Antibody Fv variants against an HTH arsR-type domain-containing protein

Target sequence: MAKATVLPERQRGVCCPPRLLLPAAKVDDLAELLKAIADPTRLQMVLALREASEPVCVCDFTAAFELSQPTVSHHMGKLREAGLVEASRRGIWTYYRLRRDLPAPVRRLIASLG

Starting Fv, numbered sequentially along each chain: VH: QVQLVQSGAEVKKPGASVKVSCKAFGYTFTDFGIHWVRQAPGQGLEWVGWIDPLDGDTNYAQKFQGRVTMTRDTSISTAYMELSRLRSDDTAVYYCARPHLYSLTLAIWGQGTMVTVSS VL: DIQMTQSPSSVSASVGDRVTIACRASESIGSMLNWYQQRPGKAPQLLIYAASNLESGVPSRFSGSGSGTDFTLTINSLQPEDFATYYCQQYVVSRATFGGGTKLEIK

Here is the predicted structure of the unmutated complex.
Amino acid sequence: MAKATVLPERQRGVCCPPRLLLPAAKVDDLAELLKAIADPTRLQMVLALREASEPVCVCDFTAAFELSQPTVSHHMGKLREAGLVEASRRGIWTYYRLRRDLPAPVRRLIASLG
Amino acid sequence: QVQLVQSGAEVKKPGASVKVSCKAFGYTFTDFGIHWVRQAPGQGLEWVGWIDPLDGDTNYAQKFQGRVTMTRDTSISTAYMELSRLRSDDTAVYYCARPHLYSLTLAIWGQGTMVTVSS
Amino acid sequence: DIQMTQSPSSVSASVGDRVTIACRASESIGSMLNWYQQRPGKAPQLLIYAASNLESGVPSRFSGSGSGTDFTLTINSLQPEDFATYYCQQYVVSRATFGGGTKLEIK
């Protein structure tokens, strides 16, 4: 390929904006998903759930992360609101798993992490 | 454009089976789950179940376990819902629906298929 | 299953009125609630997702609020095209459940 192109001189106040690929609502949806996993604790929780063969109890997360149950529940709440995880109960115990109905683009994103 | 197009109305007798199709257009069929929701005349919406078109995994509402089978044919981008041992209270419009691109909210709905069960 | 209870089951109102529809979940669902509009003979159409976010193309006279177990759909300045049935739906689990619906009739 040729050498780097010298950019033409710009006129003050004249812009040639790039094409925007996603509607604003779709960008917001994706951004909220990314914000939910951009936290180090939540990222490790997502990775743990990705590798687990069975739903994981809140108590196992409190032990693994050395966090209080309210703190684990706060983080799981963020993941739940992003549509990444779902909760189930067995007696007094709360368990979490990655949702089985995640769209493939979301599953590929999670698969690509760490 | 993204859309779901369903098969036409069916009239069945009690004890028979019905198979409703839902053909996807304008997107990669295997990327999104297909949900089935029904509505009896004058009644509300009722979730029947879900299929993952990629691997054929399914999840059915308890009341339909043993009577519903959801399948798909990826070569023609089509999902199917079959309901067996039909009863008169299975008379309903059956919808297929798909979520948004990055969320689980059902935003894309088929036009609905009326299934009438009468003796 | 998570039960969704809507009230009222029907409401009559005049054009220009403010209408409020309630939805209650049998357990906390956070903000994972959708509202749908269904006109006679048509498929449901998404109005609001995540309790308060308007779907693209939905008029600003529609708004949603609430979290946990109690949710509200509000229509400000009711228009003739708002004659429809409205459903809430939780999506906190894949086994979706819907409210029983609220039929809005224009006087």

All structures and outcomes here were computed, so the rankings reflect predicted interfaces and not measured affinities.

1. The light-chain mutation p.Met32Leu, in CDR-L1, ranked better than the starting design. Methionine had rested against target Arg80 and Glu81, whereas leucine lay against Glu81, and neighbouring light-chain Ser31 gained a further hydrogen bond to that glutamate. The shorter, less flexible side chain may have let the loop settle around Glu81. This mutant became the baseline.

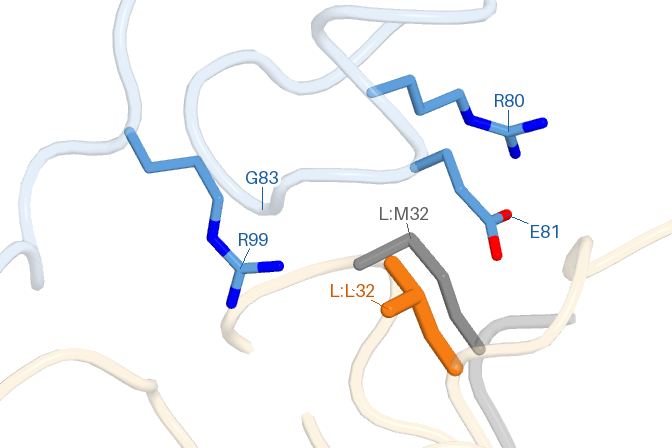
Light-chain p.Met32Leu, with the old side chain in gray, the new one in orange, and target Arg80, Glu81, Gly83 and Arg99 in blue. Dashes in these pictures mark polar contacts in a single prediction; the text counts only contacts that most of the models share.

2. The heavy-chain mutation p.Leu104Asp, in CDR-H3, ranked far worse than the baseline. Leucine had nestled among target Gly83, Arg99 and Asp101, but with aspartate the Fv could not be placed reliably on the target. Exchanging a nonpolar side chain for a carboxylate probably removed useful packing and set a negative charge against target Asp101. Leucine was retained.

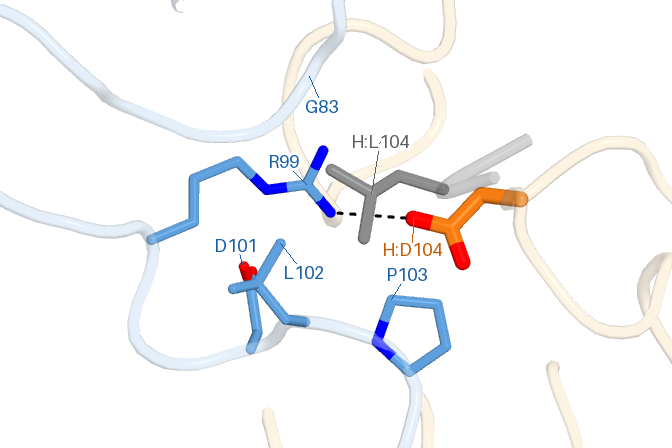
Heavy-chain p.Leu104Asp with target Gly83, Arg99, Asp101, Leu102 and Pro103.

3. A mutant combining light-chain p.Glu27Tyr and p.Gly30Asn in CDR-L1 with p.Ser94His in CDR-L3 scored below the baseline. Tyrosine lost the glancing contact that glutamate had made with target Arg80, while the new asparagine formed a hydrogen bond to that arginine. Histidine, like serine, made a backbone hydrogen bond to target Glu86 and lay against target Asp101. The decline could not be assigned to any one mutation, and none was kept.

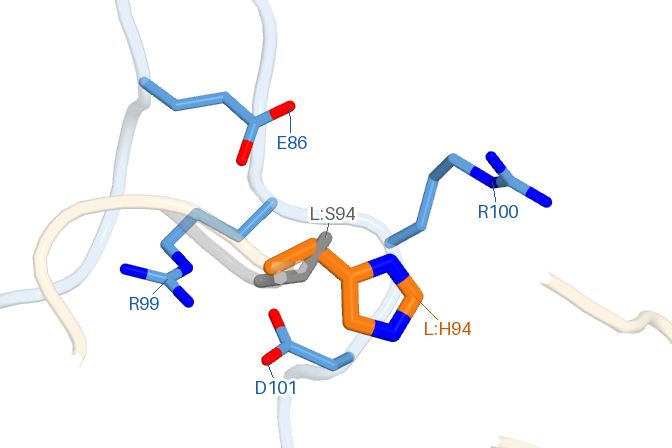
Light-chain p.Ser94His with target Glu86, Arg99, Arg100 and Asp101.

4. For light-chain p.Tyr91Arg and p.Val92Pro, adjacent in CDR-L3, the predicted effect was strongly negative. Both original residues had made backbone hydrogen bonds to target Arg99, and the valine had also leaned on target Arg80. The mutant yielded no dependable model of the complex. A positive charge near Arg99, a loop constrained by proline, or both could have been responsible, and the baseline stood.

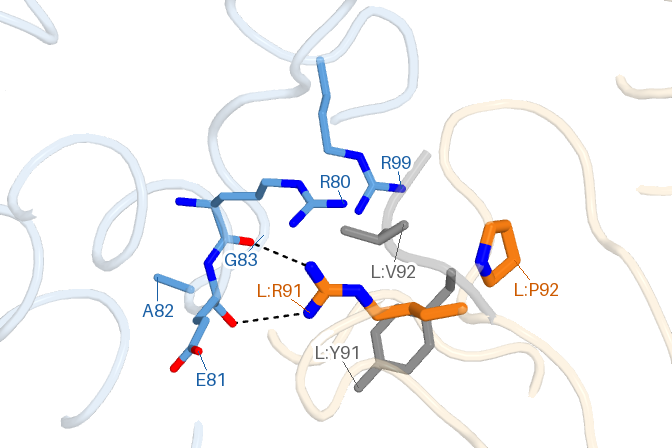
Light-chain p.Tyr91Arg and p.Val92Pro with target Arg80, Glu81, Gly83 and Arg99.

5. Heavy-chain p.Asp52Ser in CDR-H2, together with light-chain p.Ser94Ile in CDR-L3, was predicted to stabilize the complex. The heavy-chain mutation gave up a salt bridge to target Arg107 and left no lasting contact in its place. Isoleucine preserved the backbone hydrogen bond to target Glu86 and the contact with target Asp101, where its larger nonpolar surface may have fitted more closely. The separate contributions were unresolved, but the salt bridge appeared dispensable in this combination. Both mutations entered the baseline.

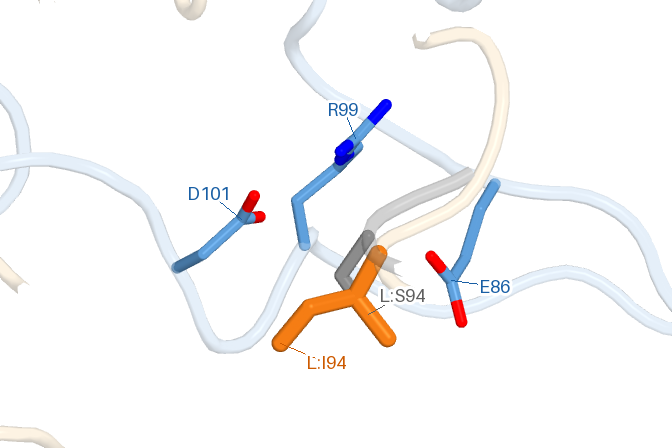
Light-chain p.Ser94Ile with target Glu86, Arg99 and Asp101.

6. With light-chain p.Gly30Ala in CDR-L1, the Fv was expected to be a weaker binder. Glycine had only grazed target Glu81, and alanine brushed both Arg80 and Glu81 without engaging either. These contacts did not explain the decline, although the loop may favor a backbone shape that glycine adopts more easily. Glycine stayed.

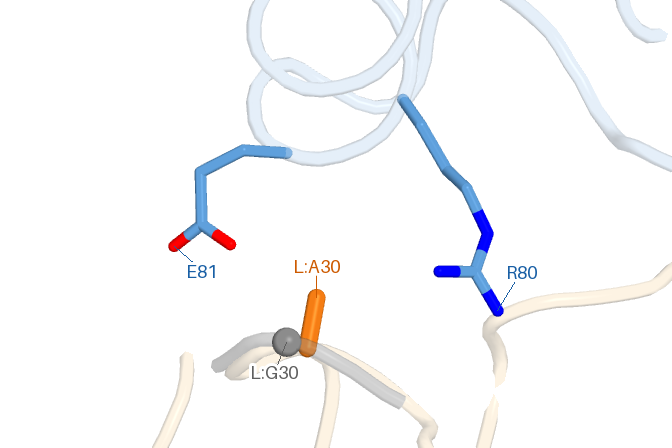
Light-chain p.Gly30Ala with target Arg80 and Glu81.

7. Light-chain p.Val93Tyr, in CDR-L3, ranked worse than the baseline. Valine had sat loosely beside target Glu86, Ala87 and Arg99, and tyrosine added a hydrogen bond to target Arg80 and a backbone hydrogen bond to Arg99. However, light-chain Ile94 lost its backbone hydrogen bond to target Glu86, and heavy-chain Leu104 lost its packing against target Leu102. The large ring seemed to make its contacts at the expense of nearby ones, and it was not kept.

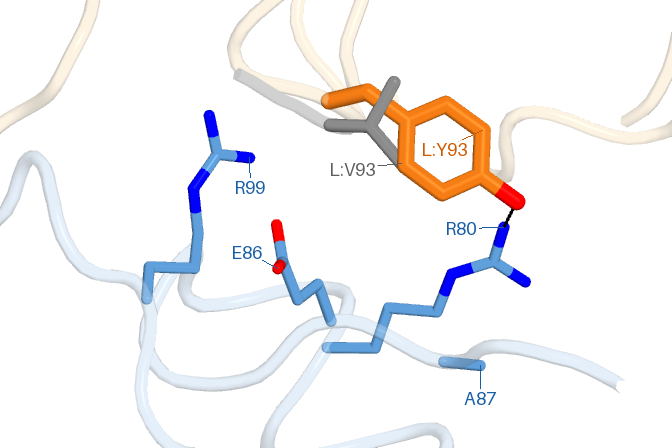
Light-chain p.Val93Tyr with target Arg80, Glu86, Ala87 and Arg99.

8. Light-chain p.Ser31Asn, in CDR-L1, was predicted to destabilize the complex. Serine had held target Glu81 through both backbone and side-chain hydrogen bonding, whereas asparagine hardly reached it. A small hydroxyl is a good partner for a carboxylate at close range, and the longer amide probably could not reproduce that geometry. Serine remained in the baseline.

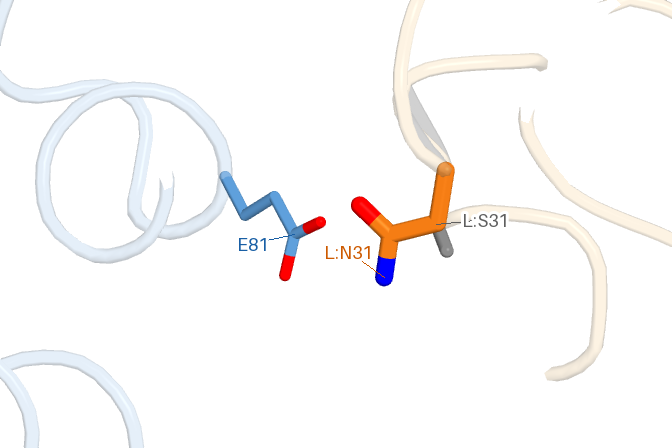
Light-chain p.Ser31Asn with target Glu81.

9. The mutant carrying heavy-chain p.Tyr102Leu in CDR-H3, light-chain p.Tyr49Glu in the framework and light-chain p.Tyr91Gly in CDR-L3 scored far below the baseline. Heavy-chain Tyr102 had covered target Asp29 and Leu30, light-chain Tyr49 had lain against Asp29 and hydrogen-bonded to it, and light-chain Tyr91 had made a backbone hydrogen bond to target Arg99. No trustworthy binding arrangement emerged for the mutant. The loss of aromatic bulk and a new acid facing Asp29 were plausible but inseparable causes, and the set was dropped.

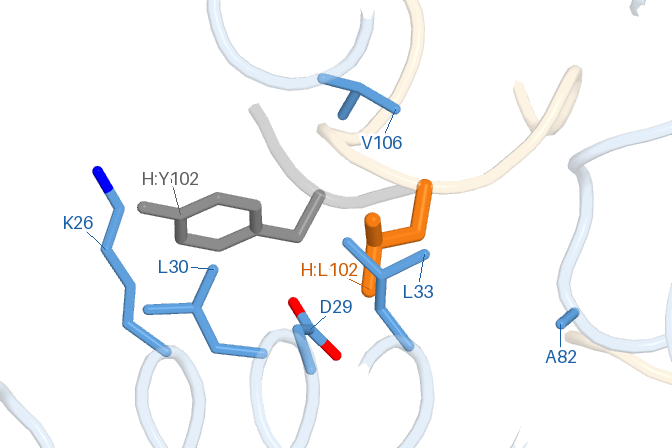
Heavy-chain p.Tyr102Leu with target Lys26, Asp29, Leu30, Leu33 and Val106.

10. Light-chain p.Val93Thr, in CDR-L3, had a negative predicted effect. Threonine made a backbone hydrogen bond to target Arg99, which valine had only skimmed along with target Glu86 and Ala87. Because the two side chains are similar in size and shape, the result suggested that a hydroxyl suited this site less well than a methyl group. The baseline was unchanged.

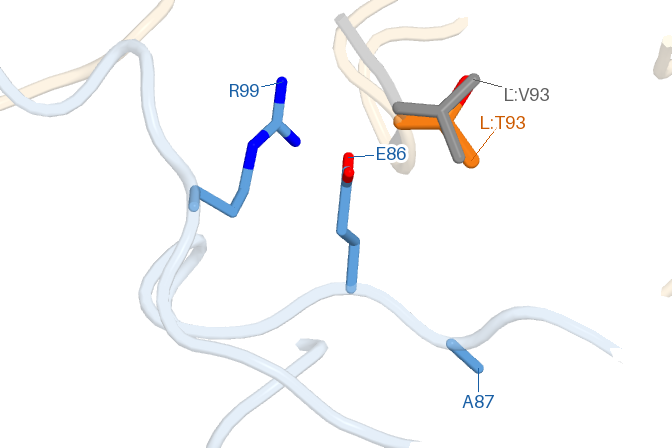
Light-chain p.Val93Thr with target Glu86, Ala87 and Arg99.

11. Heavy-chain p.Asp57Glu in CDR-H2, paired with light-chain p.Val92Pro in CDR-L3, ranked worse. The longer acid maintained the salt bridge to target Arg100. Proline kept the backbone hydrogen bond to target Arg99 but lost valine's packing against target Arg80, which light-chain Leu32 now contacted. Light-chain Ile94 also lost its backbone hydrogen bond to target Glu86. This pattern suggested a distorted CDR-L3, although neither mutation was tested alone, and both were set aside.

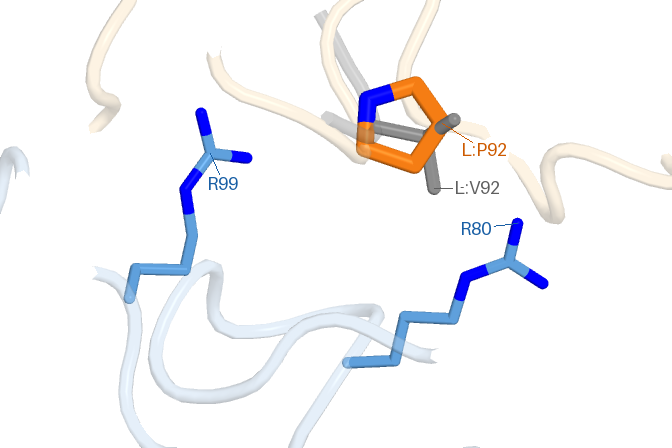
Light-chain p.Val92Pro with target Arg80 and Arg99.

12. The light-chain p.Val93Asn mutant, altered in CDR-L3, was expected to be a weaker binder than the baseline. Asparagine replaced valine's loose contacts with a backbone hydrogen bond to target Arg99, while the bond between light-chain Ile94 and target Glu86 disappeared. Tyrosine, threonine and asparagine had thus each gained the Arg99 bond and still ranked lower, consistent with a preference for a compact, nonpolar side chain. Valine was retained.

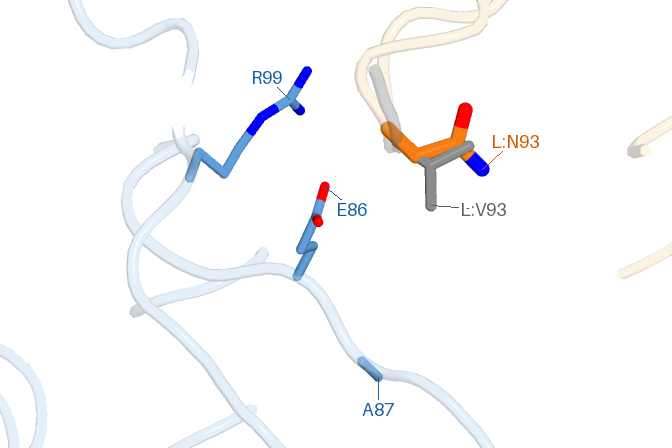
Light-chain p.Val93Asn with target Glu86, Ala87 and Arg99.

13. Heavy-chain p.Ser103Asn, in CDR-H3, scored above the baseline. Serine had made no persistent contact with the target, whereas asparagine hydrogen-bonded to Asp29 on a target helix. Adjacent heavy-chain Tyr102 also came to rest against target Val106. The longer amide probably spanned a gap that serine could not, and may have steadied the loop against the nearby nonpolar surface. The mutation was carried forward.

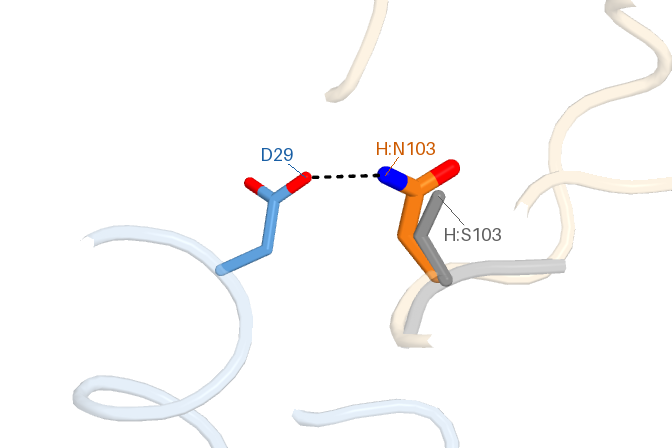
Heavy-chain p.Ser103Asn with target Asp29.

14. Together, heavy-chain p.Leu101Pro, p.Asn103Thr and p.Leu104Ile in CDR-H3 were predicted to destabilize the complex. Proline made only marginal contacts where leucine had pressed against target Pro105. Threonine touched target Asp29 without the hydrogen bond, and isoleucine kept target Gly83, Arg99 and Leu102 but lost Asp101. Target Pro105 now met heavy-chain Phe32 and Tyr102 in place of heavy-chain Asp31, and that tyrosine left target Val106. The rearrangement was too widespread to attribute to one mutation, and the baseline stood.

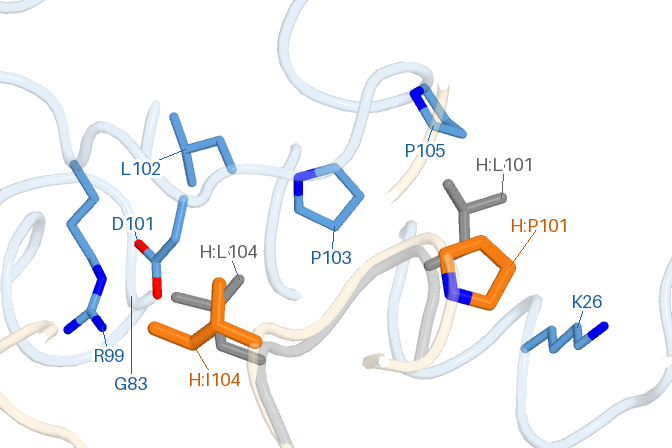
Heavy-chain p.Leu104Ile and p.Leu101Pro with target Lys26, Gly83, Arg99, Asp101, Leu102 and Pro105.

15. Combining heavy-chain p.Asp31Leu in CDR-H1 with light-chain p.Gly30Tyr in CDR-L1 and light-chain p.Tyr49His in the framework had a large negative predicted effect. Leucine kept the main-chain hydrogen bond to target Ala104 but lost the salt bridge to target Arg108 and the packing against Pro105. Histidine scarcely met target Asp29, forfeiting the hydrogen bond there. Heavy-chain Leu101 and Tyr102 parted from target Pro105 and Val106, respectively, and light-chain Ser31 lost its backbone hydrogen bond to target Glu81. The new tyrosine lay across target Gly77, Arg80 and Glu81 and hydrogen-bonded to Arg80, apparently without offsetting these losses. None of the mutations was kept.

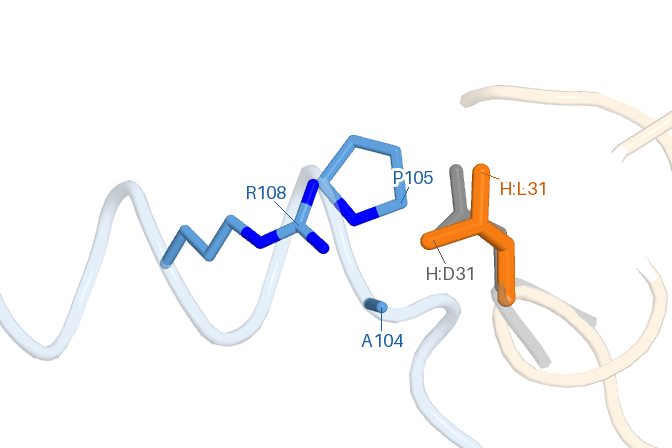
Heavy-chain p.Asp31Leu with target Ala104, Pro105 and Arg108.

16. Light-chain p.Tyr91Lys, in CDR-L3, ranked far worse than the baseline. Lysine preserved the backbone hydrogen bond to target Arg99 and formed a salt bridge with target Asp101, but brought its positive charge close to that arginine. Light-chain Leu32 gained contact with target Arg80 and light-chain Val93 a backbone hydrogen bond to Arg99, while light-chain Ile94 lost its bond to target Glu86. Repulsion may have contributed, but loss of the aromatic ring would also fit the earlier combinations containing arginine or glycine here. Tyrosine stayed.

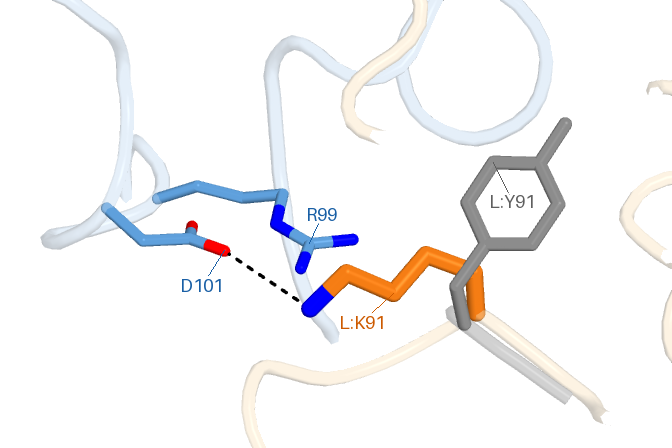
Light-chain p.Tyr91Lys with target Arg99 and Asp101.

17. With heavy-chain p.Tyr102Phe and p.Leu104Tyr in CDR-H3 and light-chain p.Ser31Asp in CDR-L1, the Fv was expected to be a much weaker binder. In the baseline, the tyrosine contacted target Asp29, Leu30 and Val106, the leucine fitted among target Gly83, Arg99, Asp101 and Leu102, and the serine bonded to target Glu81. The mutant's position was too uncertain for contacts to be assigned. Crowding at the leucine site or repulsion between aspartate and Glu81 could have caused the decline, and the combination was discarded.

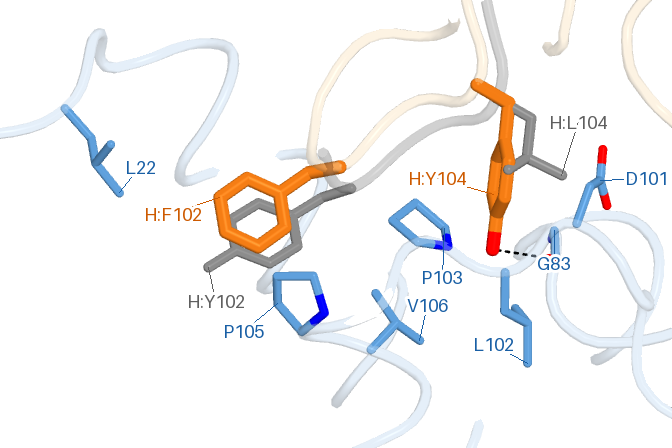
Heavy-chain p.Leu104Tyr and p.Tyr102Phe with target Gly83, Asp101, Leu102, Pro103, Pro105 and Val106.

18. The mutant bearing heavy-chain p.Thr58Arg in CDR-H2, light-chain p.Asn53Lys in CDR-L2 and light-chain p.Ala96Arg in CDR-L3 scored above the baseline. Heavy-chain Arg58 kept threonine's backbone hydrogen bond to target Arg100. Neither light-chain position had engaged the target consistently before, but Lys53 now brushed target Asp29 and Glu32, and light-chain Arg96 formed a salt bridge with target Asp101 despite lying near target Arg99. Light-chain Val93 also settled against target Glu86. Better pairing with the target's acidic residues was a plausible explanation, although no mutation was isolated. All three were kept.

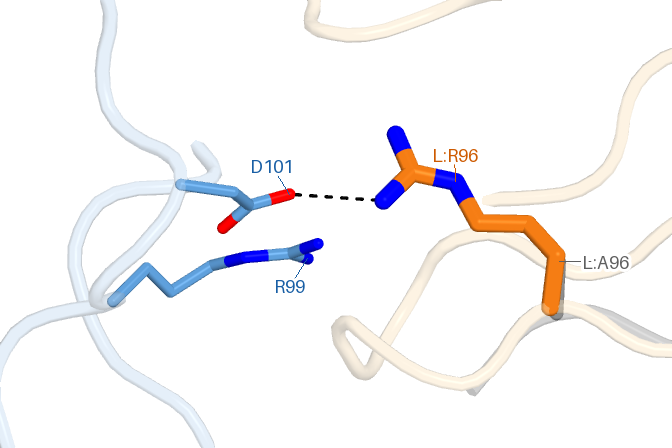
Light-chain p.Ala96Arg with target Arg99 and Asp101.

Mutant 18 was the best design overall, ranking far better than the start, with a confidently predicted interface. It carried heavy-chain p.Asp52Ser, p.Thr58Arg and p.Ser103Asn, and light-chain p.Met32Leu, p.Asn53Lys, p.Ser94Ile and p.Ala96Arg.

Final Fv: VH: QVQLVQSGAEVKKPGASVKVSCKAFGYTFTDFGIHWVRQAPGQGLEWVGWISPLDGDRNYAQKFQGRVTMTRDTSISTAYMELSRLRSDDTAVYYCARPHLYNLTLAIWGQGTMVTVSS VL: DIQMTQSPSSVSASVGDRVTIACRASESIGSLLNWYQQRPGKAPQLLIYAASKLESGVPSRFSGSGSGTDFTLTINSLQPEDFATYYCQQYVVIRRTFGGGTKLEIK

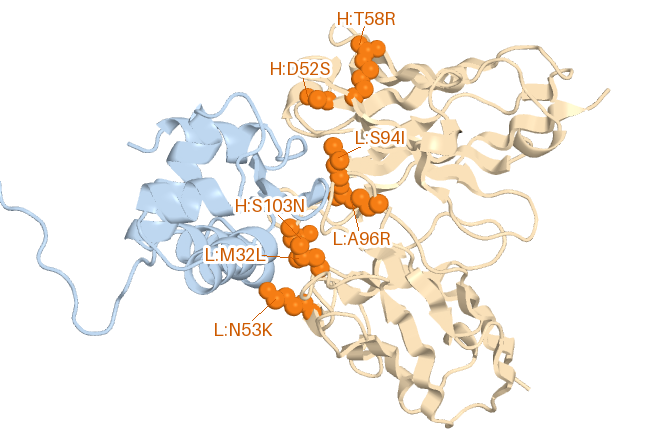
The final complex, with the target in pale blue, the Fv in pale orange and side chains that differ from the start as orange spheres.

The predictions favored a binder that enclosed the target's Arg99 to Pro103 loop. On the heavy chain, this meant leucine at 104, aromatic rings at 32 and 50 (neither was varied), and an acid at 57 facing target Arg100. On the light chain, it meant backbone hydrogen bonds from CDR-L3 to target Arg99 and Glu86, supported by tyrosine at 91 and branched nonpolar residues at 92 to 94. A positive charge facing target Asp101 was accommodated at light-chain 96, within a combination, but was strongly disfavored at light-chain 91.

On the surrounding helices, the predictions favored hydrogen-bond donors of suitable length: light-chain Tyr49 and heavy-chain Asn103 for target Asp29, and light-chain Ser31, flanked by glycine and leucine, for target Glu81. The best design also kept an acid at heavy-chain 31 for target Arg108, and heavy-chain Leu101 and Tyr102 over the nonpolar target residues Pro105, Leu30 and Val106. The changes to avoid were an acid at heavy-chain 104, polar or bulky residues at light-chain 93, and enlargement of light-chain Gly30 or Ser31. Mutants that added proline to either CDR3 also ranked lower, as did those that gained a hydrogen bond while disturbing established contacts.